# Changing a minibinder against a HicB-like antitoxin

The target is a HicB-like antitoxin domain-containing protein from Trichococcus.

Target sequence: MKILYPATFEKDGGYILVQFPDIPEAMTQGATAQEAHAKAKEVLGLALDGKQDFPEATAVDVLERKYPDKTVTLIEIDF

Starting minibinder sequence: GLEEQIEKLEAIIRRSEQEIEENQAEEERLAPRAGEAEAAAALAPTIPDIKALKRLLRRMKRFLLELQEELWREENA

Folding the sequences together gives this model.
Amino acid sequence: MKILYPATFEKDGGYILVQFPDIPEAMTQGATAQEAHAKAKEVLGLALDGKQDFPEATAVDVLERKYPDKTVTLIEIDF
Amino acid sequence: GLEEQIEKLEAIIRRSEQEIEENQAEEERLAPRAGEAEAAAALAPTIPDIKALKRLLRRMKRFLLELQEELWREENA
């Protein structure tokens, strides 16, 4: 089963902070875009592990309008 | 619910604490070689990573406190 949630990426102190607006407990960071993306998948999996009810994912264009200074990317994991 | 969010955030915090411990252990592994230019260069990039991890950990712990306070309010409303 494939699960998708949007994540916001922003620079923070020389690192890239990753947050999931729909899953606020899923928070991480990476030194590069590649590392931040990999860590985003990892933390999303941790946050969703054993979850019975999955929150509704907010549309990417909604988040892009709400956070114009952040990059918004869909993060996909397989369950 | 809030209880589930708190449990997941606590698990993510534990993962971050483990990562800090792993980076600190790597620093200790390299420390006997710190008097050499090669060992010193290998250690320097780790120090910034630990500070960044601790900053992230502070963000997560602040959020955890907020969730715990919200849960208390719901239980005592």

All structures and outcomes here are computed predictions, not laboratory measurements.

## Round 1: L56S

Is predicted binding preserved, improved, or reduced following L56S in the binder?

Result: Greatly reduced. In the starting design, L56 on the binder's second helix rests against the target's strand residues M27, T28 and Q29. With serine, no reliable complex is predicted, probably because a small polar side chain cannot cover that surface.

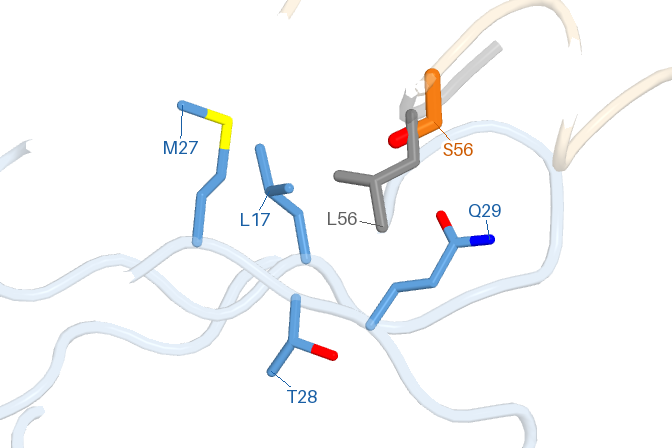
L56S overlaid on the earlier pose, with the old side chain gray, the new one orange, and target residues L17, M27, T28 and Q29 blue. Throughout, dashed lines are the polar contacts of just the one model drawn; only those that persist from model to model count as bonds in the text.

## Round 2: R59V

What is the impact of R59V on this binder's predicted binding strength?

Result: It decreases sharply. R59, also on the second helix, forms a salt bridge with target D12 and lies against target L17. The valine variant has no dependable docked position, plausibly because valine lacks both the charge and the reach to engage D12.

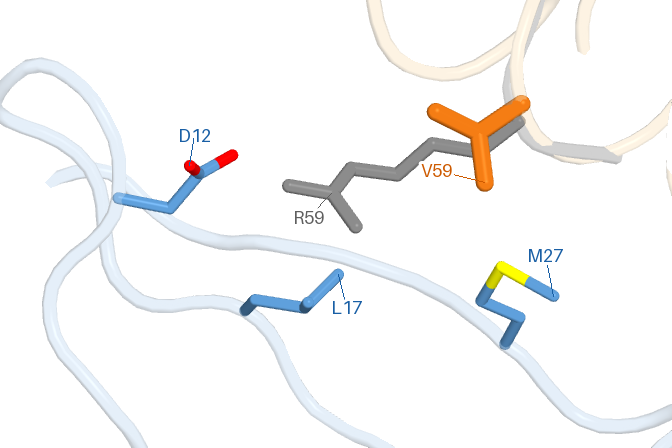
R59V overlaid on the earlier pose, with target D12, L17 and M27.

## Round 3: I12F

Does I12F favour predicted binding or disfavour it?

Result: Strongly disfavours it. I12, on the binder's first helix, meets V43 on a target helix. Phenylalanine is also hydrophobic, yet the binder's placement becomes uncertain, suggesting that the ring is too bulky for this site.

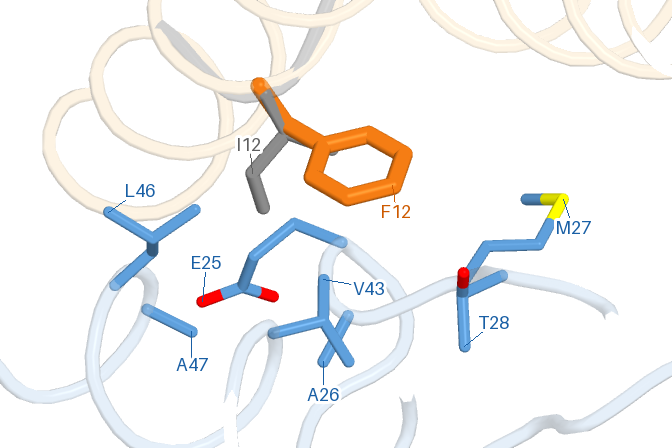
I12F overlaid on the earlier pose, with target residues including E25, V43, L46 and A47.

## Round 4: M60A

Is modelled binding preserved, improved, or reduced following M60A?

Result: Greatly reduced. M60 reaches from the binder's second helix to target M27. Alanine yields no convincing complex, which suggests that a longer side chain helps anchor this helix to the target strand.

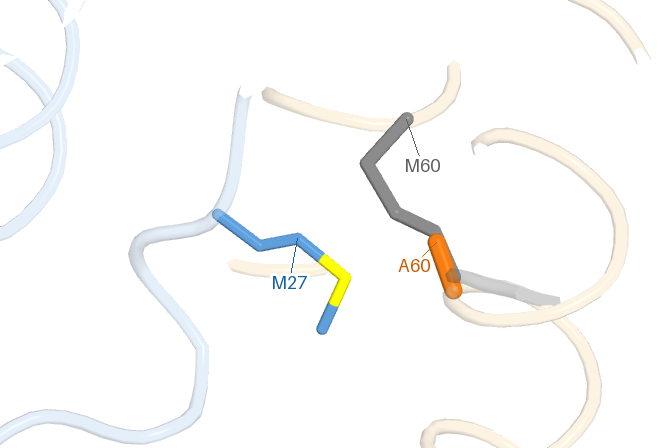
M60A beside target M27.

## Round 5: L9N

How does L9N affect predicted binding strength?

Result: It falls steeply, so the starting design remains the current lead. L9 on the first helix leans against target E25, whereas the variant cannot be placed reliably. Asparagine is polar and a poor helix former, and either property could be responsible.

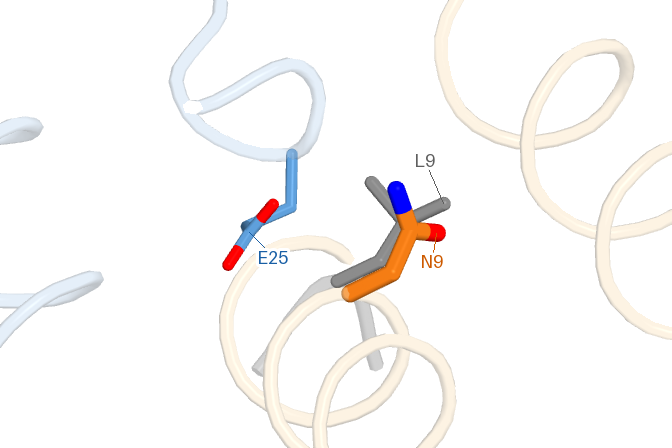
L9N beside target E25.

## Round 6: L53G

Does L53G favour modelled binding or disfavour it?

Result: Favours it, and this variant becomes the current lead. Position 53 on the second helix only grazes target Q29, before and after. Elsewhere, binder D49 now packs against target Y15 and binder R55 against target D12, although binder E19 comes near the like-charged target E42. Removing leucine may let the helix settle better, but the contacts at position 53 do not themselves explain the gain.

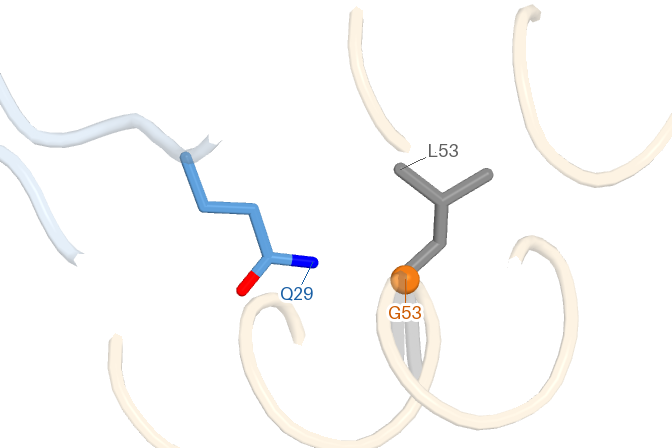
L53G beside target Q29.

## Round 7: R59K

Is predicted binding preserved, improved, or reduced following R59K?

Result: Roughly preserved, and the current lead keeps arginine. Lysine retains the salt bridge to target D12 while giving up arginine's packing against target L17 and M27. Set beside R59V, this suggests that a long, positively charged side chain matters more than that packing.

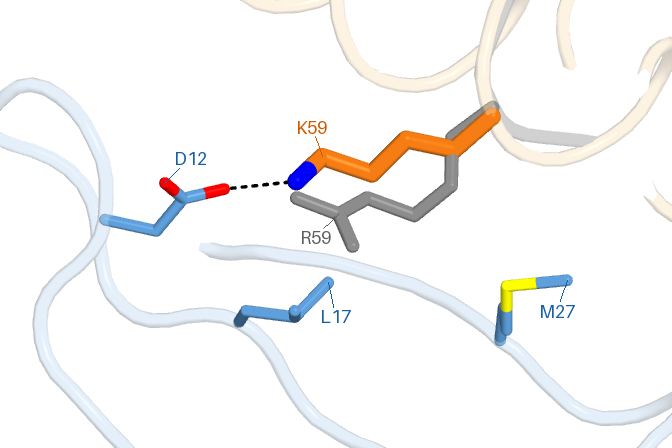
R59K with target D12, L17 and M27.

## Round 8: F63L

What does F63L do to computed binding strength?

Result: It is essentially unaffected, and the change is not kept. F63 on the second helix covers target P24 and M27, while leucine reaches only P24. Binder Q5 loses its hydrogen bond to target E25 and binder D49 its packing against target Y15, but binder K8 gains a hydrogen bond to the backbone of target L46. The aromatic ring appears dispensable.

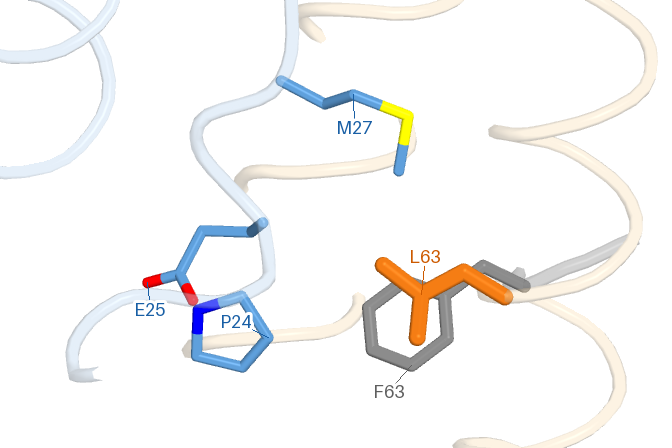
F63L with target P24, E25 and M27.

## Round 9: L56P

Does L56P favour predicted binding or disfavour it?

Result: Strongly disfavours it. In the current lead, L56 sits against target T28 and Q29; with proline, no trustworthy arrangement emerges. Like serine, proline probably fails to replace leucine's packing, and it may also distort the helix.

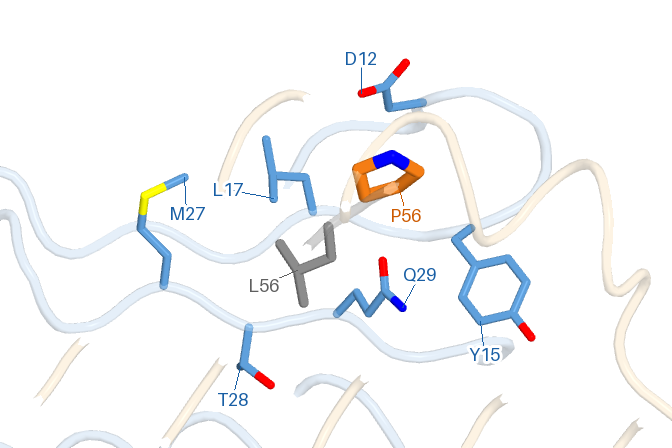
L56P with target residues including M27, T28 and Q29.

## Round 10: R59F

Is computed binding preserved, improved, or reduced following R59F?

Result: Greatly reduced. Arginine pairs with target D12 and lies along target L17 and M27, whereas the phenylalanine variant has no reliable bound position. Both uncharged replacements fare badly while lysine holds up, so hydrophobic bulk seems no substitute for the salt bridge.

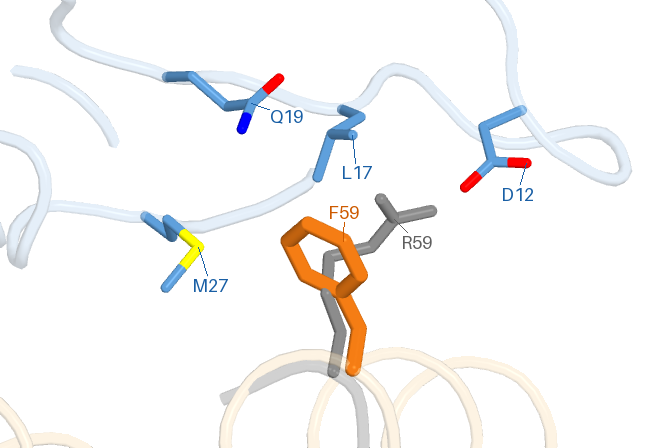
R59F with target D12, L17, Q19 and M27.

## Round 11: L9A

What is the impact of L9A on predicted binding strength?

Result: It stays about level, and the current lead keeps leucine. Alanine only brushes target E25, where leucine packs. Binder I12 gains contact with target A47, and binder R55 loses its packing against target D12. Since a small residue is tolerated, the damage from L9N probably reflects asparagine's own properties more than the missing leucine.

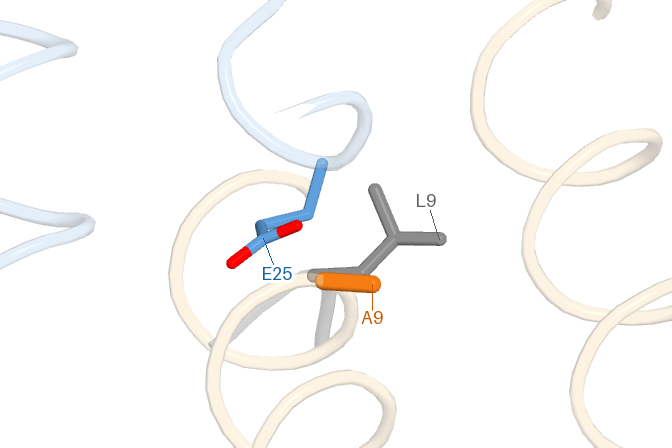
L9A beside target E25.

## Round 12: E19I

Does E19I favour modelled binding or disfavour it?

Result: Disfavours it. E19 on the first helix forms a salt bridge with target K39, despite lying near target E42. Isoleucine makes no lasting contact with the target, and binder D49 stops packing against target Y15. The attraction to K39 seems to outweigh any repulsion from E42.

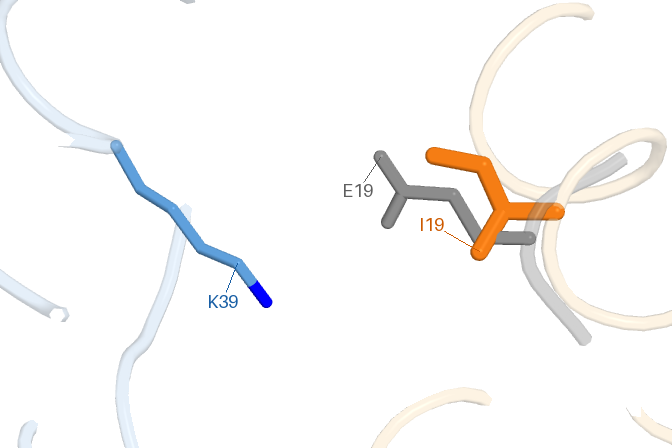
E19I beside target K39.

## Round 13: M60Q

Is predicted binding preserved, improved, or reduced following M60Q?

Result: Improved, and M60Q joins L53G in the current lead. Where methionine packs against target M27, glutamine hydrogen-bonds to that residue's backbone. Binder R55 loses its packing against target D12. Glutamine has a similar reach to methionine, and its amide likely helps by satisfying an exposed backbone group on the target strand.

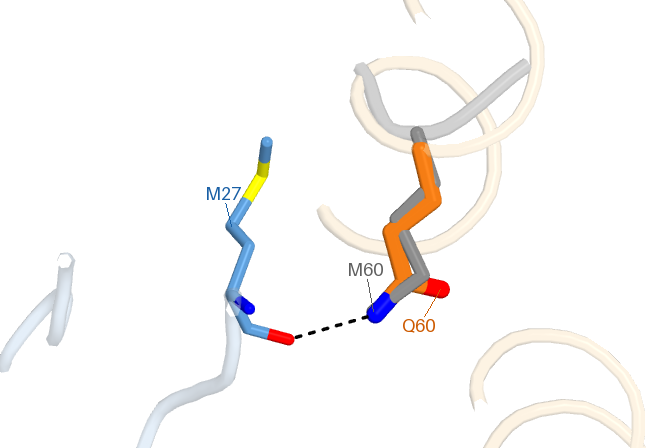
M60Q beside target M27.

## Round 14: A52L

How does A52L affect computed binding strength?

Result: It decreases sharply. A52 on the second helix lies against target Y15, and its backbone hydrogen-bonds to target Q29. Leucine keeps both interactions, but the backbones of binder P48 and D49 lose their hydrogen bonds to Y15, and binder R59 no longer packs against target M27. The larger side chain may wedge apart a close fit.

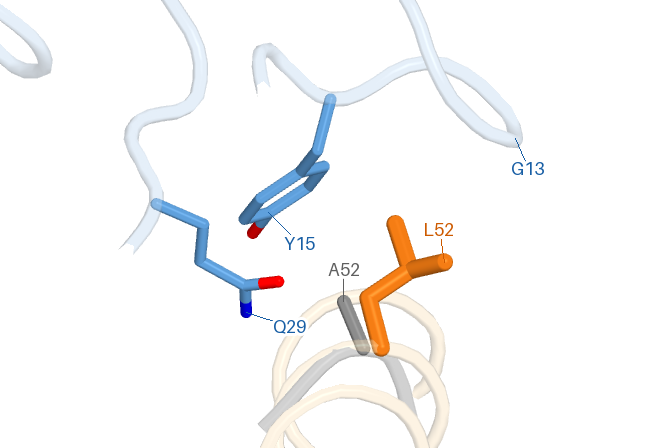
A52L with target G13, Y15 and Q29.

## Round 15: I12Y

Does I12Y favour predicted binding or disfavour it?

Result: Strongly disfavours it. Tyrosine keeps isoleucine's contacts with target E25, V43 and L46, and also packs against target A47 and hydrogen-bonds to its backbone. However, binder E19 loses its salt bridge to target K39, and the backbones of binder P48 and D49 lose their bonds to target Y15. Together with I12F, this suggests that a ring here displaces the binder, so local gains come at a greater cost elsewhere.

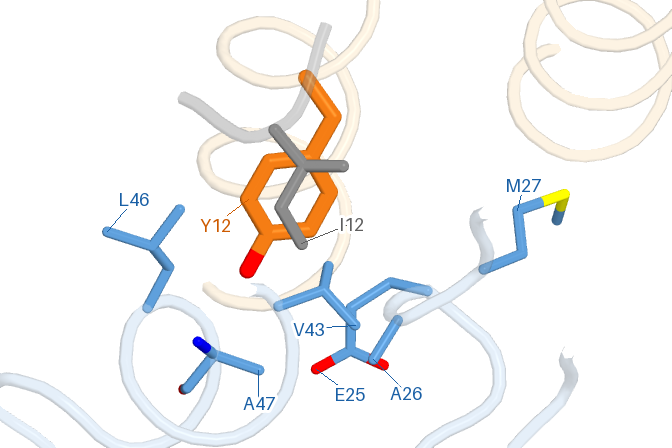
I12Y with target residues including E25, V43, L46 and A47.

## Round 16: A52K

Is modelled binding preserved, improved, or reduced following A52K?

Result: Reduced. Lysine keeps alanine's contacts and adds packing against target Q29. Yet the backbone of binder D49 loses its hydrogen bond to target Y15, and binder Q5 no longer rests against target E25. Crowding is again the likely cause, with flexible lysine perhaps easier to accommodate than branched leucine.

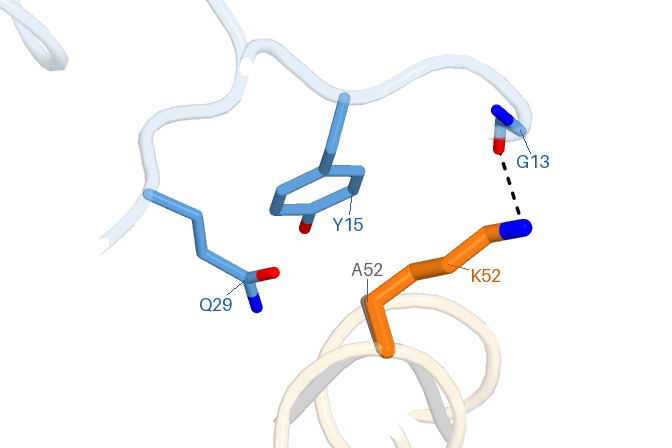
A52K with target G13, Y15 and Q29.

## Round 17: P48A

What is the impact of P48A on predicted binding strength?

Result: It increases, and P48A is carried into the current lead. The backbone of P48, early in the second helix, hydrogen-bonds to target Y15, whereas alanine hardly meets that residue. The contacts do not explain the improvement. One possibility is that removing proline's rigid ring lets the helix adopt a better shape.

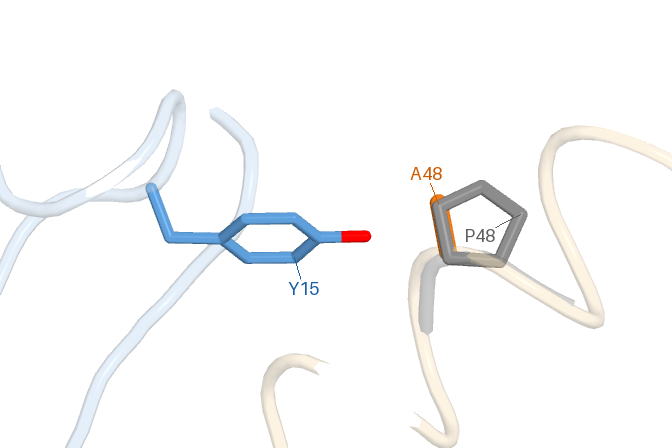
P48A beside target Y15.

## Round 18: Q60A

Does Q60A favour computed binding or disfavour it?

Result: Disfavours it, so glutamine stays. Alanine touches target M27, as binder F63 now does too, but the hydrogen bond to the M27 backbone disappears. Packing is also lost between binder I12 and target E25, and between binder R15 and target L46. Alanine trails both methionine and glutamine, which suggests that this position rewards reach as well as hydrogen bonding.

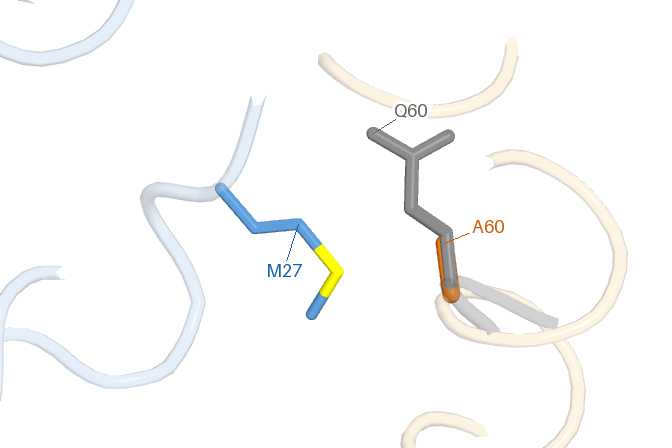
Q60A beside target M27.

## Round 19: A48S

Is predicted binding preserved, improved, or reduced following A48S?

Result: Roughly preserved, and the current lead keeps alanine. Serine hydrogen-bonds to target Y15 through both backbone and side chain, where alanine makes only a glancing contact. These bonds bring no clear benefit, perhaps because they merely replace bonds to water.

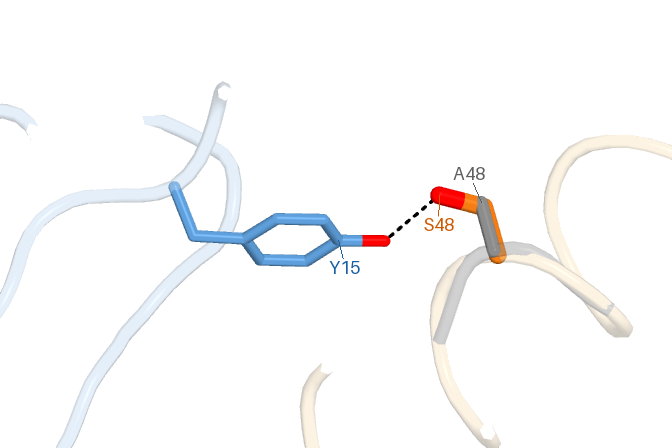
A48S beside target Y15.

## The design with P48A, L53G and M60Q

The best design overall is the lead from round 17, which carries P48A, L53G and M60Q. It is predicted to bind far better than the start, and its interface is modelled with confidence.

Final sequence: GLEEQIEKLEAIIRRSEQEIEENQAEEERLAPRAGEAEAAAALAPTIADIKAGKRLLRRQKRFLLELQEELWREENA

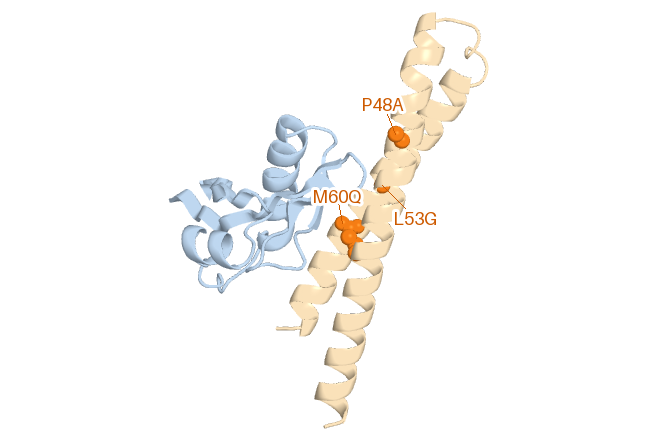
The final complex, with the target pale blue, the binder pale orange, and the changes P48A, L53G and M60Q as orange spheres.

## What this target wants from a binder

Along the binder's second helix, the predictions favour a close fit to the target's strands. That means leucine at 56 against target M27, T28 and Q29, glutamine at 60 to reach the M27 backbone, and arginine or lysine at 59 to pair with target D12. Small residues do best near target Y15 and Q29: alanine at 52, glycine at 53, and alanine or serine at 48. Position 63 accepts phenylalanine or leucine against target P24.

On the first helix, the predictions favour isoleucine at 12 against target V43 and L46, and glutamate at 19 opposite target K39. Position 9 accepts leucine or alanine. Binder E4 and R15 form salt bridges with target K51 and E42 respectively, though no round tests their importance.

The predictions argue against aromatic rings at 12, larger residues at 52, serine or proline at 56, alanine at 60, asparagine at 9, and hydrophobic replacements for the charges at 19 and 59. They favour side chains that keep the whole interface seated over those that add a local contact at its expense.